Redesigning a nanobody interface against the tRNA-modification protein TsaB

The target was TsaB from Wenzhouxiangellaceae, possibly one domain of it: MIRLALETATEACSVALQINDELLVRRKIAARGHALLLLPWISELLAEASLDYGRLDALVVGRGPGGFTSLRIGLGVAQGIALARDLPVHPVSSLDALAESQAEDIDSPHLLALLDARMAEVYGACYRATPSGWSRQGEEFLAMPDAITLPQPGPWRAVGPGALRYRDSLSSMFRIEDFVEGWPDATALLRLADRNPAVSAQQLEPTYLRDQVADTGR

The starting binder was a nanobody of 124 residues: QVQLVESGGGSVQAGGSLRLSCAASGSISSIDFMAWFRQAPGKGREGVAVILGGPVYRDAVKGRFTISQDNAKNTLYLQMNSLKPEDTAMYYCAAISFADFVKKGLGEKSFDYWGQGTQVTVSS

TsaB takes part in making threonylcarbamoyladenosine, a modification found in tRNA. Binder residues are numbered here straight along the chain, not by an antibody scheme. The structures and the binding effects described in this talk were all computed, and however plausible they look, nobody has measured them.

The site on the target was mostly helical. Its greasy part included L39, I73, V77, I81, L83 and A84, with the small residues G76 and G80 among them. Around that lay polar and charged groups: S43, D52, Y53, R72, Q79 and R85. The starting nanobody met this surface with all three of its variable loops. In CDR1, F33 sat against target L39. In CDR2, L52 packed on G80 and I81, V56 packed on Y53, I81 and A84, and D59 formed a salt bridge with R85. K62, in the framework, paired with target D52. CDR3 supplied F98 against A35, F101 against I73, G76 and V77, V102 against T69 and I73, and L106 against G80.

The first variant carried one swap in CDR3, K to T at position 104. The lysine's modelled contact was a hydrogen bond from its backbone to target R72. The variant is expected to be a weaker binder than the starting design, which remained the current lead. No contact could be modelled with confidence for T104. Threonine still has a backbone that could make such a bond, so the contacts alone don't explain the loss.

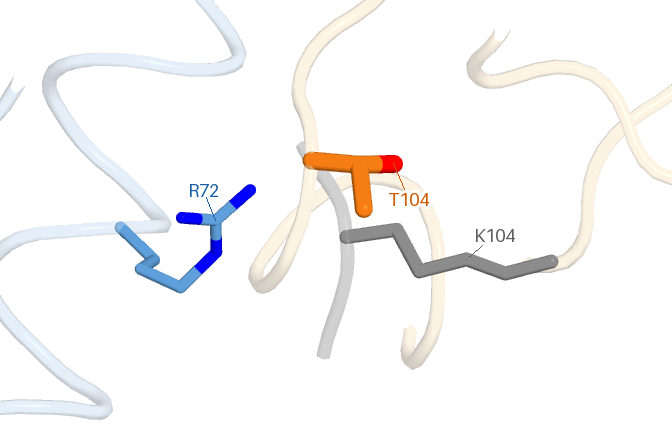
Close-up of K104T laid onto the earlier design's pose, with the old side chain in gray, the new one in orange and target residue R72 in blue. These views use one predicted model apiece and draw its polar contacts as dashes; the text follows the consensus of the predictions, so the two can differ.

Next came R to I at position 58, in CDR2. The arginine's side chain hydrogen-bonded to the backbone of target L83, while its own backbone bonded to that of A84. Again a weaker binder is expected, and the lead did not change. The placement of I58 was too uncertain to assign contacts. A likely reason is that isoleucine's side chain has no charge and cannot form hydrogen bonds.

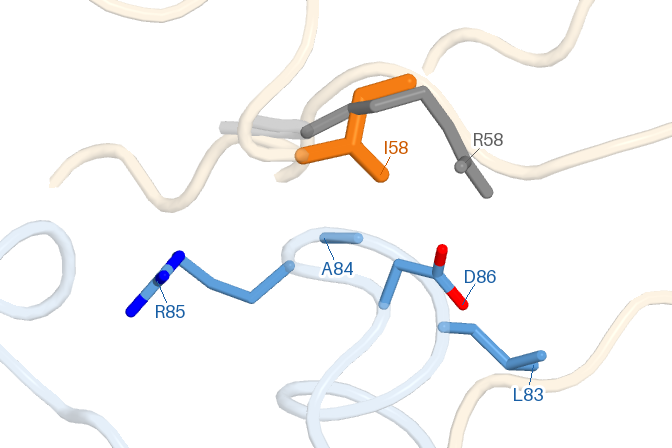
Close-up of R58I laid onto the earlier design's pose, with target residues L83, A84, R85 and D86.

Another variant combined three swaps: F to W at position 33, L to M at position 52, and K to S at position 103. In the lead, F33 packed on target L39; L52 packed on G80 and I81 and made a backbone hydrogen bond to Y53; and K103 made a backbone hydrogen bond to R72. Together the swaps are expected to give a weaker binder, so the lead was kept. None of the three new residues had a reliable modelled position, and the result can't be pinned on any one of them.

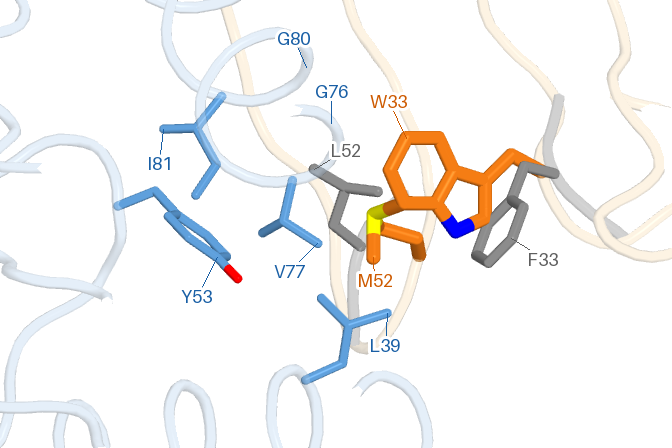
Close-up of L52M and F33W laid onto the earlier design's pose, with target residues L39, Y53, G76, V77, G80 and I81.

Three swaps also came together in the following variant: V to E at position 56, Y to D at position 57, and F to W at position 101. V56 lay against target Y53, I81 and A84, Y57 made only light contact with A84 and R85, and F101 packed on I73, G76 and V77. This too is predicted to be a weaker binder than the current lead, which stood. The model gave no dependable contacts for the replacements. Putting a charged glutamate where valine had met greasy residues may have contributed, but the three effects were not separated.

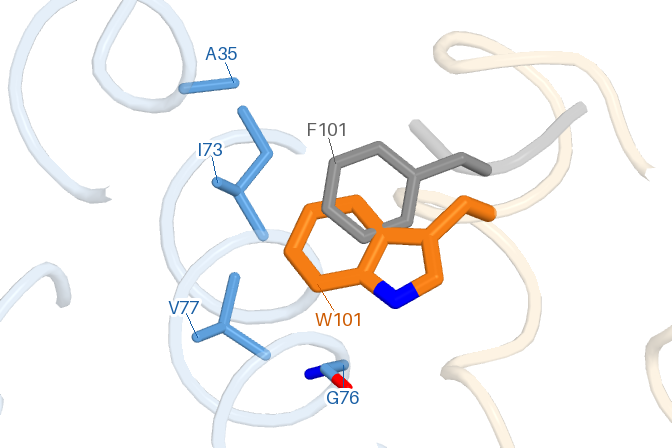
Close-up of F101W laid onto the earlier design's pose, with target residues A35, I73, G76 and V77.

Position 103 then changed by itself, from K to A. As before, the lysine's listed contact was its backbone hydrogen bond to target R72. The variant is expected to be a weaker binder, and the lead stayed in place. Contacts for A103 could not be modelled with confidence. Alanine keeps the backbone but drops the long, charged side chain, so that side chain may matter in some way the contacts don't show.

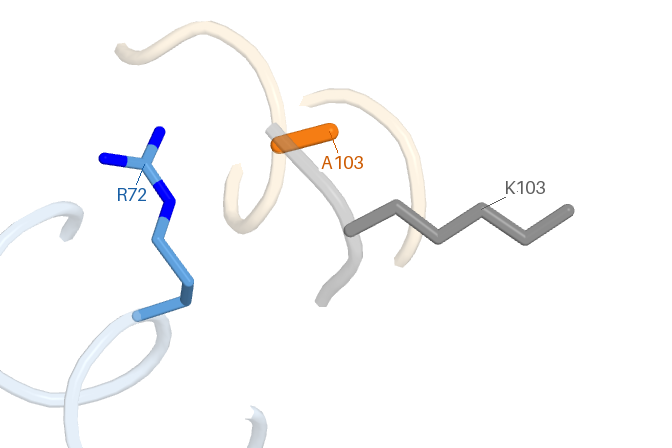
Close-up of K103A, with target residue R72.

In CDR1, F was swapped for L at position 33, where the phenylalanine had packed on target L39. The modelling expects a weaker binder here as well, and the lead was unchanged. L33 had no well-defined contact. Leucine is greasy too, but it is smaller and has no aromatic ring, which may have left L39 less well covered.

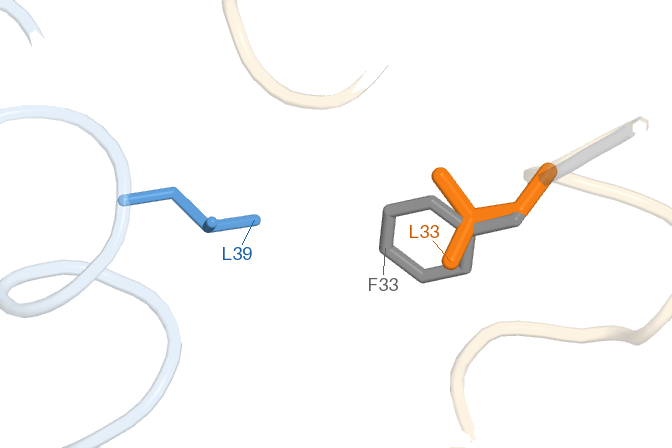
Close-up of F33L laid onto the earlier design's pose, with target residue L39.

Back in CDR3, the swap was G to L at position 107. The glycine, with no side chain to offer, only brushed target Q79 and L83. With leucine there, the design is expected to be a far stronger binder, and it became the current lead. L107 packed on target Q79, A201 and Q202, and its neighbor L106 gained a backbone hydrogen bond to Q79. There were losses too: R58's backbone bond to A84 and V102's packing on I73. The likeliest reason for the gain is the added greasy surface where glycine had offered almost none.

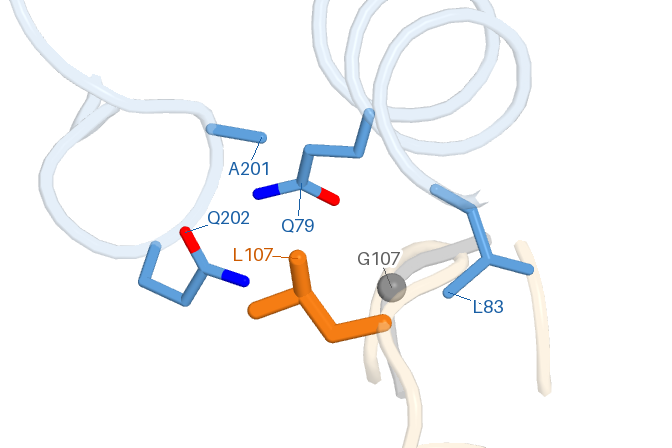
Close-up of G107L, with target residues Q79, L83, A201 and Q202.

On this new lead, a variant brought three CDR2 swaps: G to N at position 53, V to I at position 56, and R to N at position 58. G53 lightly touched target L39 and S43. V56 packed on Y53, I81, A84 and now R85, while R58 was down to a slight contact with A84. The combination is expected to be a far weaker binder, so the lead held. None of the new side chains could be placed confidently. Which swap did the harm is unknown, though one of them again removed the charge at position 58.

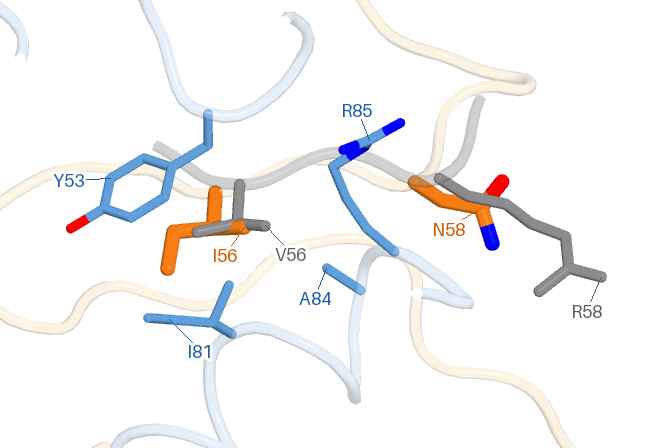
Close-up of V56I and R58N, with target residues Y53, I81, A84 and R85.

Then G became E at position 54, also in CDR2, where the glycine sat loosely near target S43 and Y53. The expected binding was about the same as the current lead's, and the lead was not replaced. Yet E54 did make new contacts, packing on S43 and Y53 and hydrogen-bonding to S43. One possible reason is that burying part of a charged side chain cost about as much as those contacts returned.

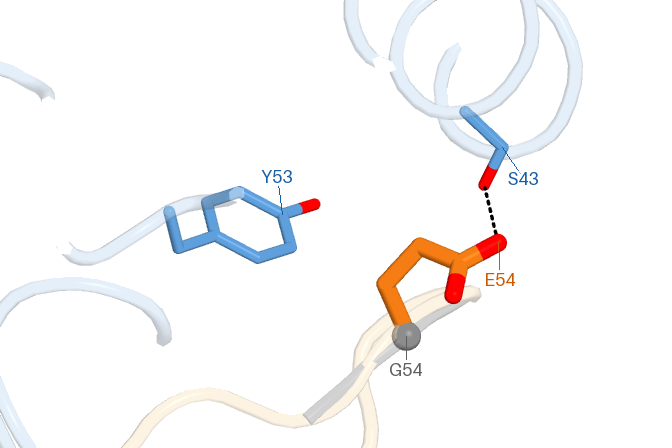
Close-up of G54E, with target residues S43 and Y53.

Position 58 came up again, this time as R to W. In the current lead the arginine only grazed target A84. The variant is predicted to be a far weaker binder, and the lead was retained. W58 had no trustworthy contacts. So slight a contact can't account for so large a drop. What this swap shares with the earlier ones at position 58 is the loss of a positive charge, which may be what counts.

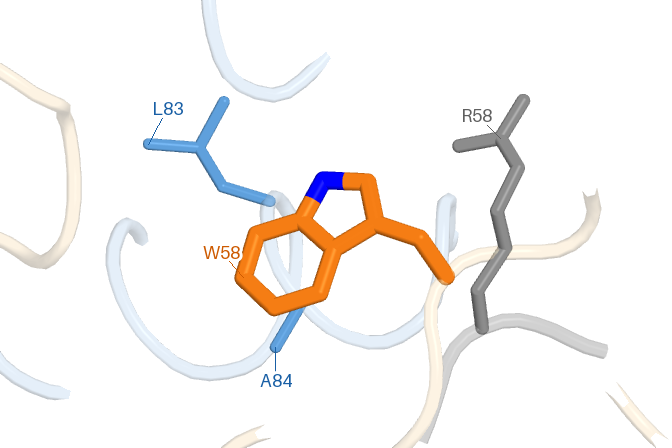
Close-up of R58W, with target residues L83 and A84.

At position 106 in CDR3, L was swapped for I. The leucine packed on target G80, and its backbone hydrogen-bonded to Q79. Although the change looks mild, the result is expected to be a far weaker binder, and the lead remained. I106 could not be placed with confidence. Leucine and isoleucine are equally large and similarly greasy but branch at different points, so side-chain shape may be the issue.

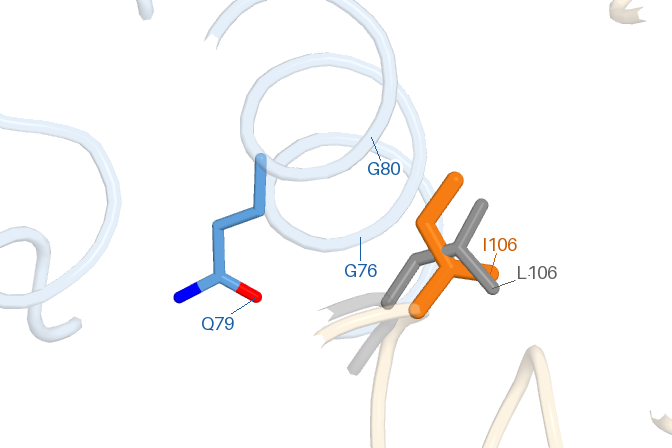
Close-up of L106I, with target residues G76, Q79 and G80.

Position 54 returned with a smaller change, G to A. The glycine was still only lightly in touch with target S43 and Y53. This variant is expected to be a stronger binder, and it took over as the current lead. A54 packed on Y53, and the neighboring G53 gained a backbone hydrogen bond to S43. A small, uncharged side chain probably added contact with the tyrosine without glutamate's cost of burying a charge.

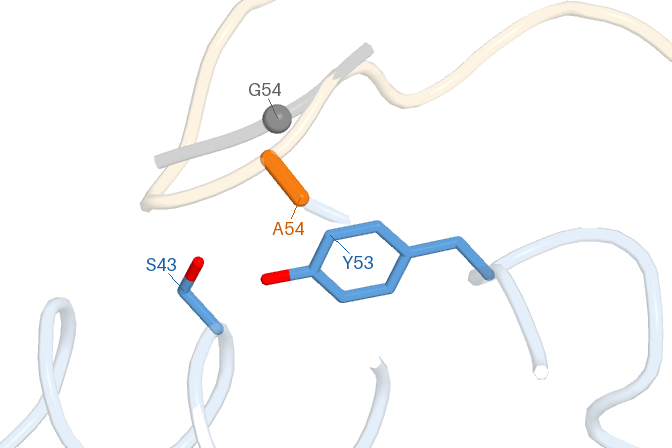
Close-up of G54A, with target residues S43 and Y53.

The next variant changed three CDR3 positions at once: F to M at position 98, F to M at position 101, and L to F at position 106. F98 had packed on target A35 and I73, F101 on I73 and G76, and L106 on G76, Q79 and G80, with its backbone bond to Q79. The trio is expected to make a stronger binder, and it became the current lead. The contacts hardly explain why. M101 and F106 kept those of their predecessors, M98 kept only A35, and K103 lost its backbone bond to R72. The gain belongs to the set, since no swap was tested alone.

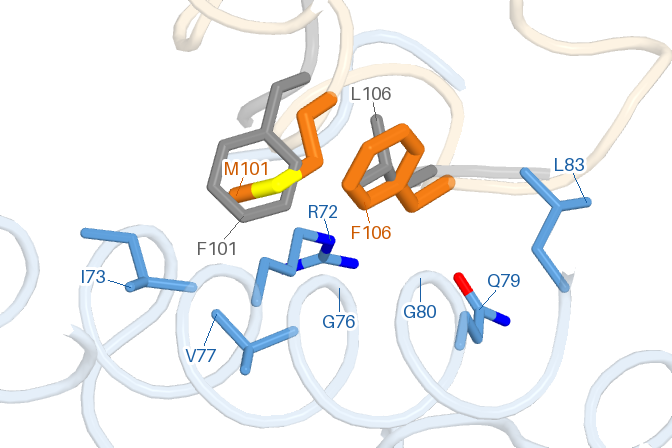
Close-up of L106F and F101M, with target residues R72, I73, G76, V77, Q79, G80 and L83.

Still in CDR3, V was swapped for P at position 102, where the valine packed on target T69 and R72. The computed outcome was a far weaker binder, and the lead stayed put. P102 had no clear modelled contacts. Proline's ring stiffens the backbone, which may not suit the shape this loop needs.

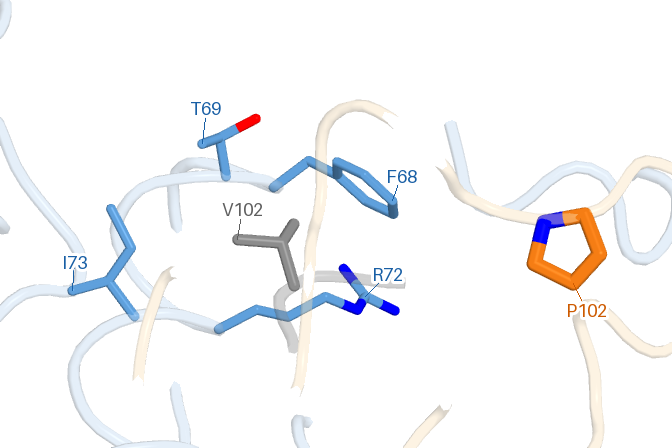
Close-up of V102P laid onto the earlier design's pose, with target residues F68, T69, R72 and I73.

In CDR2, L was swapped for W at position 52. The leucine packed on target L39, G80 and I81, and its backbone bonded to Y53. The tryptophan variant is expected to be a far weaker binder, and the lead was kept. W52 nonetheless held all those contacts and added packing on V77 and a side-chain hydrogen bond to V77's backbone. V102 and K103 also gained backbone bonds to R72. Elsewhere, F33 came away from L39, V56 from A84, and M101 from I73. Tryptophan's bulk may have disturbed these neighbors.

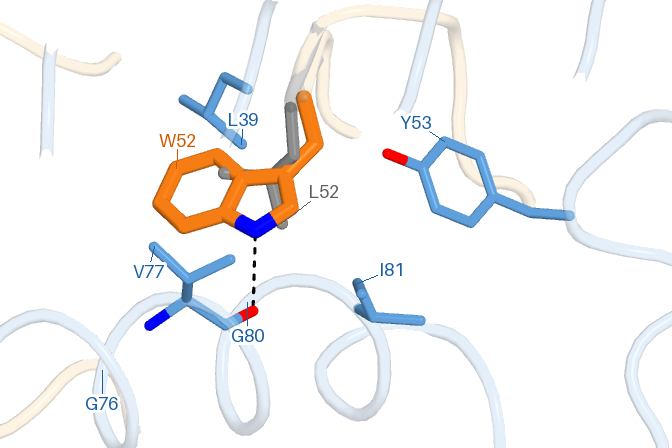
Close-up of L52W, with target residues L39, Y53, G76, V77, G80 and I81.

The best design overall was therefore the one with G54A, F98M, F101M, L106F and G107L, expected to be a far stronger binder than the start: QVQLVESGGGSVQAGGSLRLSCAASGSISSIDFMAWFRQAPGKGREGVAVILGAPVYRDAVKGRFTISQDNAKNTLYLQMNSLKPEDTAMYYCAAISMADMVKKGFLEKSFDYWGQGTQVTVSS

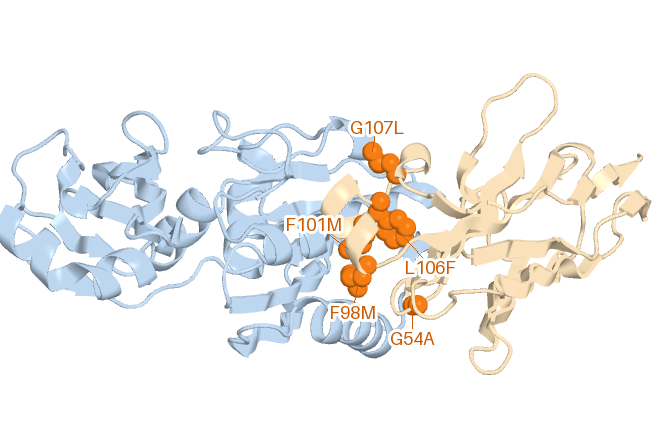
The whole final complex, with the target in pale blue, the binder in pale orange, and the side chains that differ from the start as orange spheres.

What, then, do the predictions say this target wants from a binder? They favor a greasy CDR3. Leucine at position 107, lying against target Q79 and Q202, brought the one large gain. Phenylalanine at 106 and methionines at 98 and 101 did well as a set, though their separate shares are unknown, while isoleucine at 106 fared badly in the earlier lead. Valine suits position 102, and proline is best avoided there. Lysines are favored at 103 and 104, for reasons the contacts leave open.

In CDR2, the predictions favor leucine at 52 over bulky tryptophan, and a small alanine at 54 beside target Y53. Valine at 56 packs well, but its replacements were tried only alongside other swaps. Arginine at 58 looks worth keeping, since every variant without it was expected to be weaker, even if one of them carried other changes. Phenylalanine at 33 is preferred to leucine against target L39. The salt bridges from D59 to target R85 and from K62 to target D52 persisted in the final model; neither residue was ever swapped, so their importance is a reasonable guess, not something the variants tested.